# Mutations in a minibinder against toxin CcdB

The target was toxin CcdB from Alphaproteobacteria.

Target sequence: MPKFDVYRLQDGGGLVLDCQADLLSDFGTRFVVPLLSCGEAPKPVARLNPIFTIEGRDYVMLPQLAASIPSSELQLKVTSLRDHDLTVGNALDMLISGF

Starting minibinder: SEGGEPSEEEQRRRVREFLREFARQARQTARRMGVSPREAEIALAKHIKLNQAKIQLVKNASPAQVRLIRSIMLRSFAAFIQ

Modelled complex:
Amino acid sequence: MPKFDVYRLQDGGGLVLDCQADLLSDFGTRFVVPLLSCGEAPKPVARLNPIFTIEGRDYVMLPQLAASIPSSELQLKVTSLRDHDLTVGNALDMLISGF
Amino acid sequence: SEGGEPSEEEQRRRVREFLREFARQARQTARRMGVSPREAEIALAKHIKLNQAKIQLVKNASPAQVRLIRSIMLRSFAAFIQ
């Protein structure tokens, strides 16, 4: 299950970004970070909350709302953010280390 | 003008309403997954304690943000009890 894949959750759950290493697939869970449309998101914090265009709309990544969810929830792949791997990594580093 | 940040009373009301609805849906999830009511209540109490930081965000959250927080906490709860 590839890291950086973006999924649409069922039942109006919105978009999540898979932030878990590909090698760590045995747990039945994935560490995900929600993506919320810019019109609905809180004010983004520099570096922590980068913005990505997905299907023509702008979404804010919200590491502060990260969670571990069942892998079975990740069924509807929308895109991959692998081309933004450094930006995603920097946001997670900011959450964990503050720099 | 008068539409500033919510009062402390309103913030407490938002948290109470969030927890009531979260618990209702979490219990439904536990039932669908075959978890006994006793085990569900133990897991629910633990999950709420572990997620206090997210719950406190509800105090100043828009309706869209509240729905997001609830969705992610419910799915995290499903992961917690599977």

All structures and outcomes here were computed predictions, not laboratory measurements.

## K54R

K54R, in the binder's second helix, was predicted to make it bind the target worse. Lys54 had rested against target Leu65 and formed a hydrogen bond with the backbone of target Ala66. With arginine, the binder could not be placed reliably. Since the charge was conserved, the shape of the side chain may have mattered. The starting design remained the parent sequence.

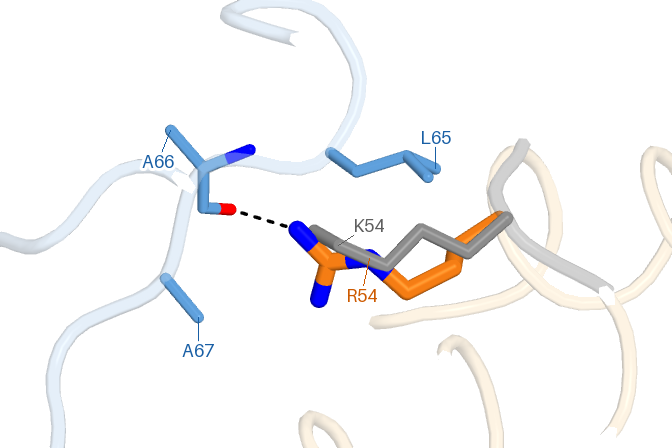
K54R near target Leu65, Ala66 and Ala67, with the old side chain in gray, the new one in orange and target residues in blue. Throughout, dashed lines are the polar contacts of just the one model drawn; a bond that most other predictions lack is treated as absent in the text.

## R75M

In the R75M design, the binder's modelled hold on the target was weaker. Arg75, in the third helix, had lain against target Leu9 and Ile69, hydrogen-bonded to the backbone of target Gln10 and formed a salt bridge with target Glu73. Methionine could not replace those polar interactions, a plausible reason why no dependable binding arrangement emerged. Arginine was retained.

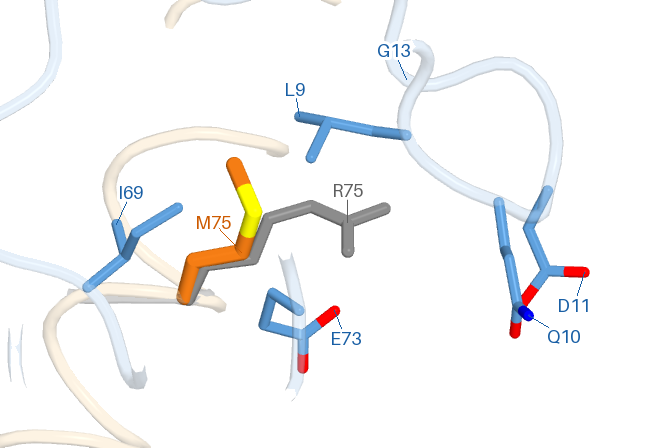
R75M beside target Leu9, Gln10, Ile69 and Glu73.

## Q65N

Applied to the binder's third helix, Q65N was predicted to be detrimental to binding. Gln65 had touched target Pro42. Asparagine, shorter by one methylene group, may have lacked the reach to do so, although the modelled complex was too uncertain to show this. The mutation was discarded.

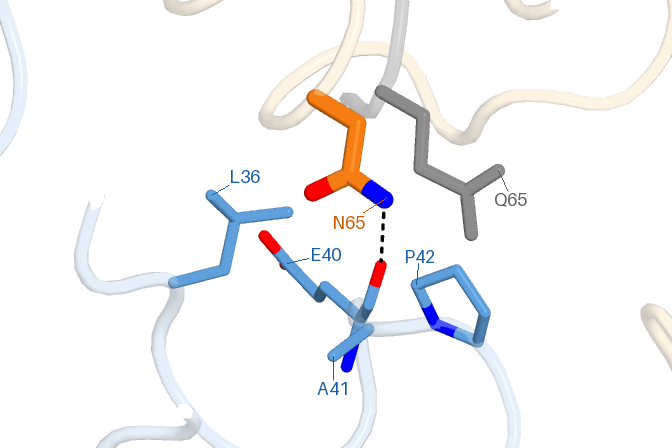
Q65N near target Leu36, Glu40 and Pro42.

## R75N

Predicted binding worsened with R75N in the binder. Short, neutral asparagine offered neither the long stem that Arg75 had laid across target Leu9 and Ile69 nor a charge to pair with target Glu73. Either loss might have contributed, but the binder's position was unresolved. The parent sequence was unchanged.

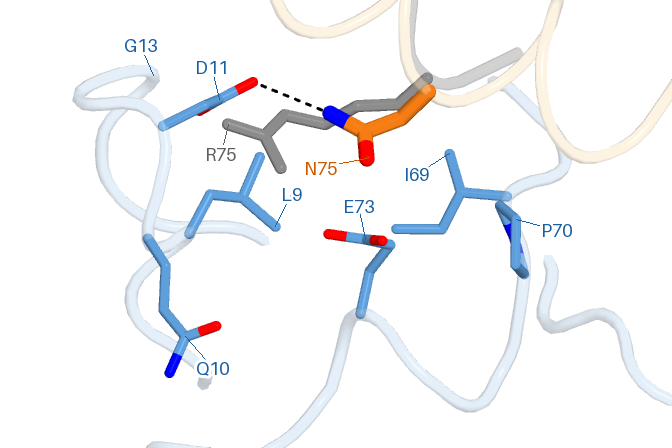
R75N with target Leu9, Gln10, Ile69 and Glu73.

## S76Y

S76Y was expected to make the binder attach far less well. Ser76, in the third helix, had only grazed target Ala67, Ser68 and Ile69. The tyrosine design yielded no trustworthy complex, perhaps because a space that accommodated serine was too tight for an aromatic ring. Serine stayed.

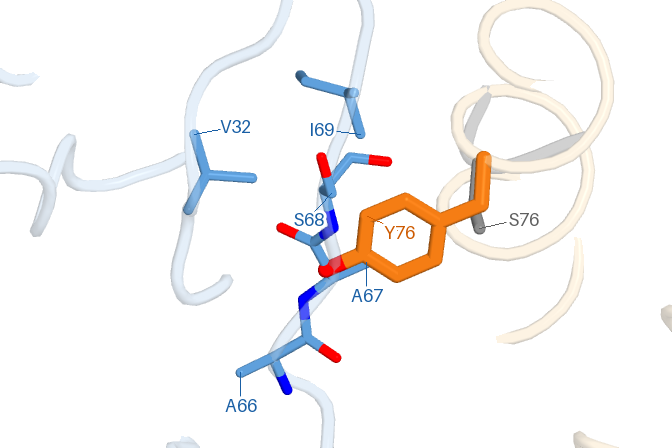
S76Y laid onto the parent's pose, near target Ala67, Ser68 and Ile69.

## Q65F

With Q65F, the binder's computed grip on the target was far stronger. Whereas Gln65 had packed against target Pro42 alone, Phe65 also reached target Leu62 and Leu65. These nonpolar side chains probably suited a hydrophobic ring better than an amide, which is costly to remove from water without a hydrogen-bonding partner. This design became the parent sequence.

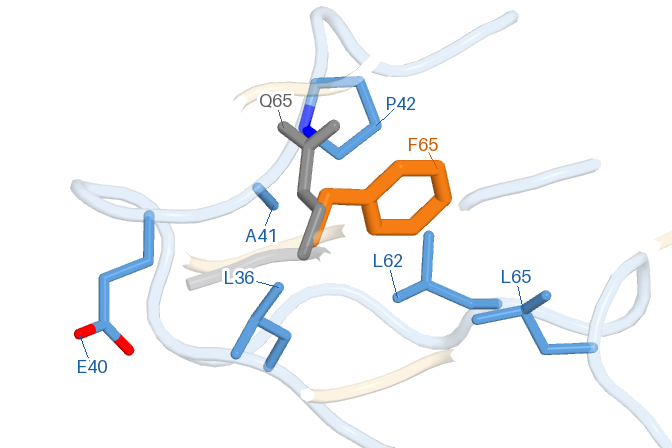
Q65F among target Pro42, Leu62 and Leu65.

## F65W

F65W was predicted to be highly detrimental to binding. The binder's Trp65 met target Pro42, Leu62 and Leu65, just as Phe65 had, so the contacts alone did not explain the loss. The larger indole ring may have fitted the same surface less comfortably. Phenylalanine was kept.

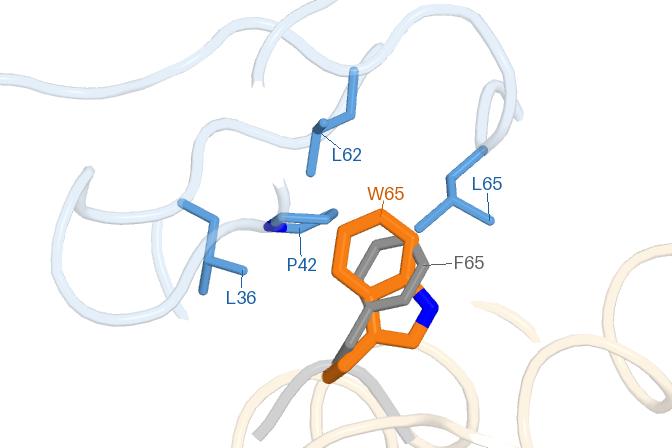
F65W beside target Leu36, Pro42, Leu62 and Leu65.

## A53S

Predicted binding improved with A53S, which added a hydroxyl group in the binder's second helix. Neither alanine nor serine made a persistent contact with the target, so any effect was presumably indirect. The mutation joined Q65F in the parent sequence.

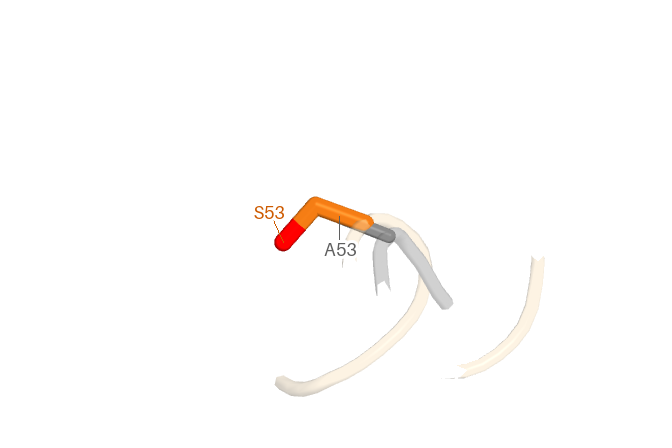
A53S in the binder, with no target residue close enough to be drawn.

## F65E

F65E made the binder's modelled affinity much lower. In the current parent sequence, Phe65 lay against target Pro42 and Leu65, whereas glutamate kept only the proline contact. A carboxylate was probably a poor match for this nonpolar patch, and nearby target Glu40 may have repelled it. The mutation was dropped.

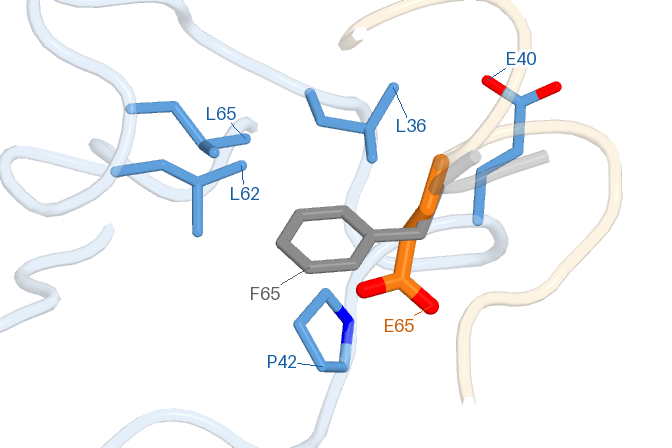
F65E near target Glu40, Pro42 and Leu65.

## R75L

In the R75L design, the predicted hold on the target was far weaker. Leucine touched target Leu9, Ile69 and Glu73, but lacked arginine's salt bridge to target Glu73 and its hydrogen bond to target Gln10. Binder Leu68 and Ile69 also lost contact with target Leu65, although binder Ser62 gained a hydrogen bond to the backbone of target Glu40. Nonpolar packing alone appeared insufficient here, and Arg75 remained.

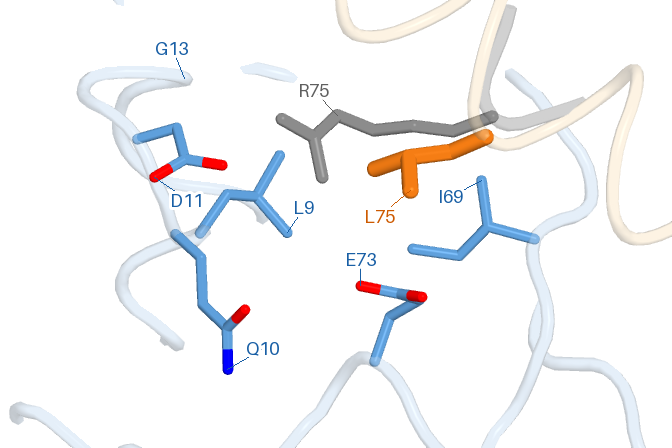
R75L alongside target Leu9, Gln10, Ile69 and Glu73.

## R75K

Applied to the same parent sequence, R75K was predicted to be roughly neutral for binding. Lysine preserved the packing against target Leu9 and Ile69 and formed salt bridges with target Asp11 and Glu73, but gave up the hydrogen bond to target Gln10.

Elsewhere, binder Ser62 and Ser71 gained hydrogen bonds to target Glu40 and Asp11, respectively. Binder Lys54 lost its bond to target Ala66, and binder Leu68 and Ile69 parted from target Leu65. Set beside the methionine, asparagine and leucine results, this suggested that positive charge was the important property at position 75. With no clear gain, arginine was kept.

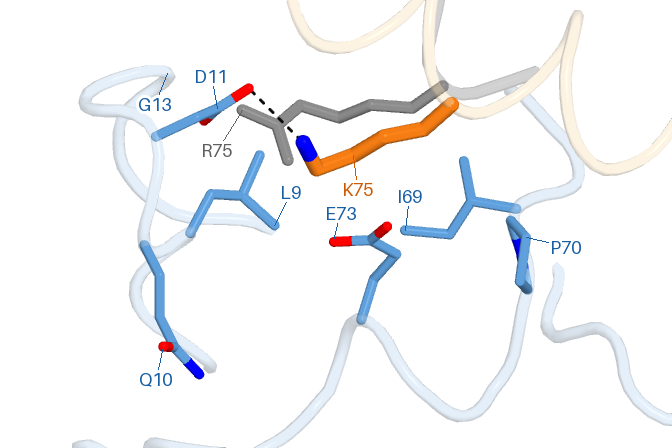
R75K near target Leu9, Asp11, Ile69 and Glu73.

## I69T

Computed binding improved greatly with I69T in the binder's third helix. Threonine rested on target Leu65, as isoleucine had, and the differences appeared elsewhere. Binder Ser62 gained a hydrogen bond to the backbone of target Glu40, while binder Ser71 settled against target Gly13 and bonded to its backbone. Binder Gln82 lost its bond to the backbone of target Gly28.

The smaller, more polar side chain may have let the helix seat itself more favorably. I69T was carried into the parent sequence.

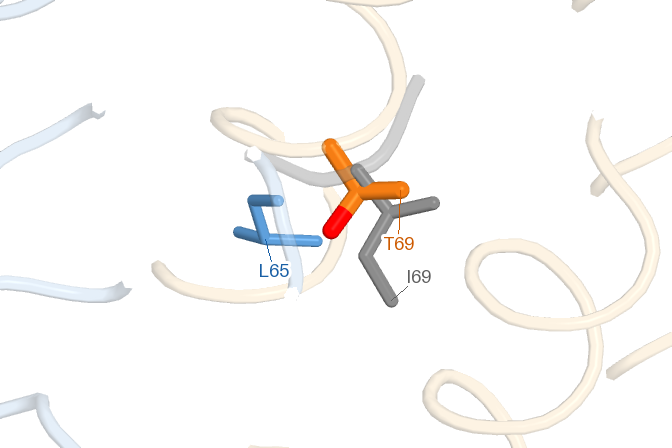
I69T next to target Leu65.

## S62Y

S62Y, in the loop before the binder's third helix, was predicted to make it bind much worse. Serine's hydrogen bond to the backbone of target Glu40 disappeared, and tyrosine merely brushed that residue. Binder Ser71 also lost its packing and hydrogen bond with target Gly13. Tyrosine probably carried its hydroxyl too far from the main chain to stand in for serine, which was retained.

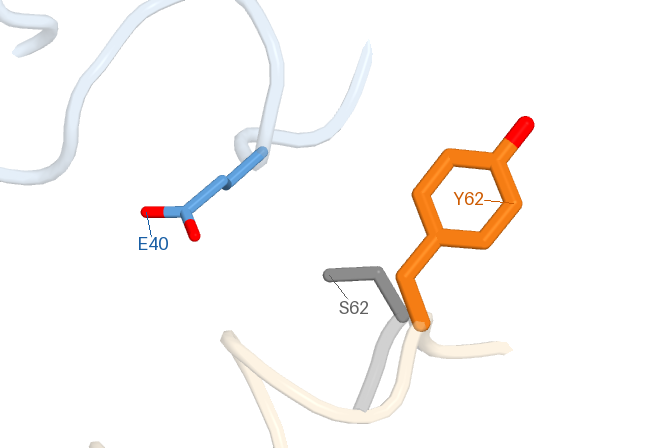
S62Y beside target Glu40.

## A64K

The A64K design had a much weaker modelled hold on the target. Ala64, early in the binder's third helix, had packed against target Glu40. Lysine reached target Leu36 as well, but formed no salt bridge with the glutamate. Meanwhile, binder Phe65 lost the contact it had made with target Leu36 in the parent, and binder Ser62 and Ser71 lost their hydrogen bonds to the target backbone. The added bulk may have disturbed the close fit, and the mutation was not kept.

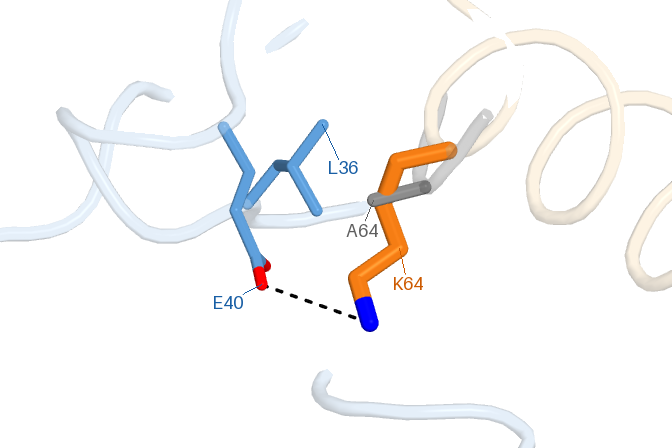
A64K near target Leu36 and Glu40.

## F65V

F65V was predicted to harm binding. Binder Phe65 had spanned target Leu36, Pro42, Leu62 and Leu65, but valine reached only the proline. Binder Ser62 and Ser71 lost their interactions with target Glu40 and Gly13, while binder Gln82 regained its bond to target Gly28. Valine, though hydrophobic, seemed too small to cover the patch. The parent sequence stood.

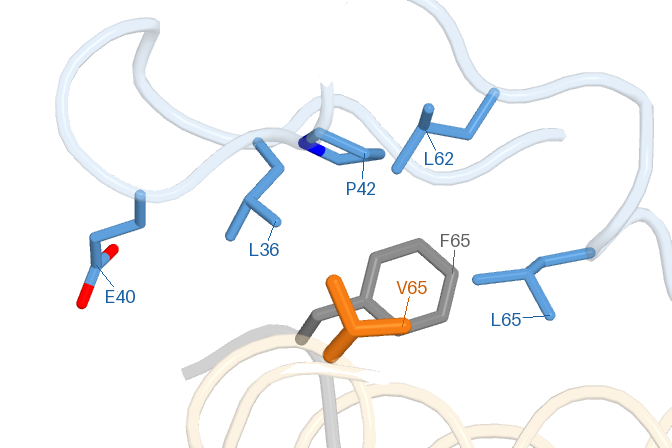
F65V with target Leu36, Pro42, Leu62 and Leu65.

## A64L

Expected binding worsened sharply with A64L in the binder. Like lysine, leucine kept alanine's contact with target Glu40 and added target Leu36. Again binder Phe65 lost target Leu36, and binder Ser62 and Ser71 lost their hydrogen bonds to the target. Matching losses from a charged and a nonpolar residue pointed to size as the likely cause. Alanine stayed.

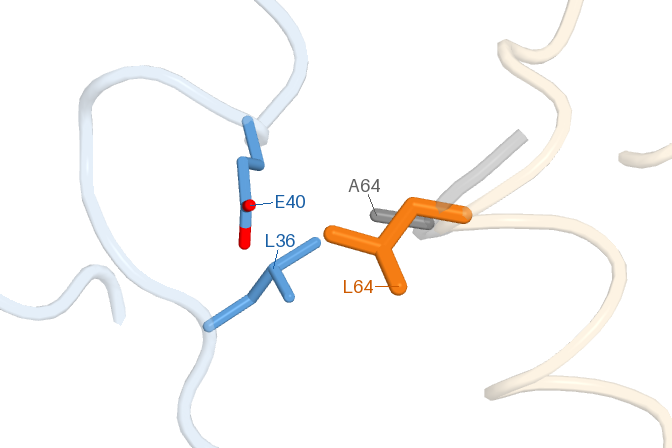
A64L beside target Leu36 and Glu40.

## A53S+Q65F+I69T

The best design overall was A53S+Q65F+I69T. It was predicted to bind far better than the starting minibinder, and its interface was modelled with confidence.

Final sequence: SEGGEPSEEEQRRRVREFLREFARQARQTARRMGVSPREAEIALAKHIKLNQSKIQLVKNASPAFVRLTRSIMLRSFAAFIQ

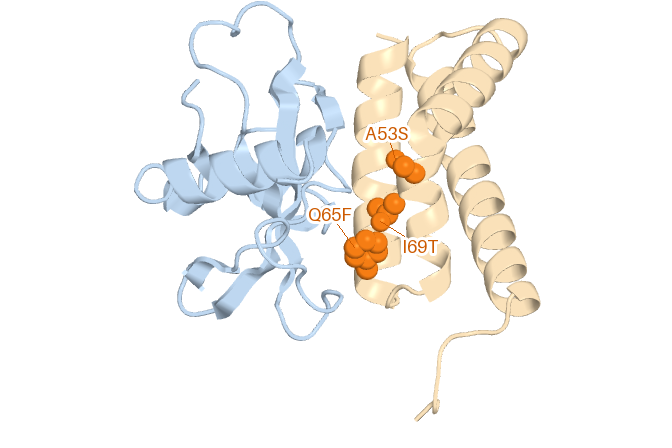
The whole final complex, with the target in pale blue, the binder in pale orange and the side chains changed by A53S+Q65F+I69T as orange spheres.

## What the predictions favored against CcdB

The binder's third helix carried most of the modelled interface. At binder position 65, the predictions favored phenylalanine, covering target Leu36, Pro42, Leu62 and Leu65. At position 75, they favored a long, positive side chain, arginine or lysine, lying across target Leu9 and Ile69 and pairing with target Glu73. Binder Leu68 and Ile72 added nonpolar packing around target Pro34, and binder Ala79 met target Ile69 and Pro70, although these positions were never varied.

Around these contacts, the predictions preferred compact binder residues: serine at 62 to bond with the target backbone, alanine at 64, threonine at 69 and serine at 76. In the second helix, they favored Lys54 over arginine, and Ser53 over alanine for reasons the contacts did not reveal. The changes to avoid, by these predictions, were added bulk at binder positions 62, 64 and 76, loss of the positive charge at 75, and replacement of Phe65 with a smaller, polar, acidic or larger side chain.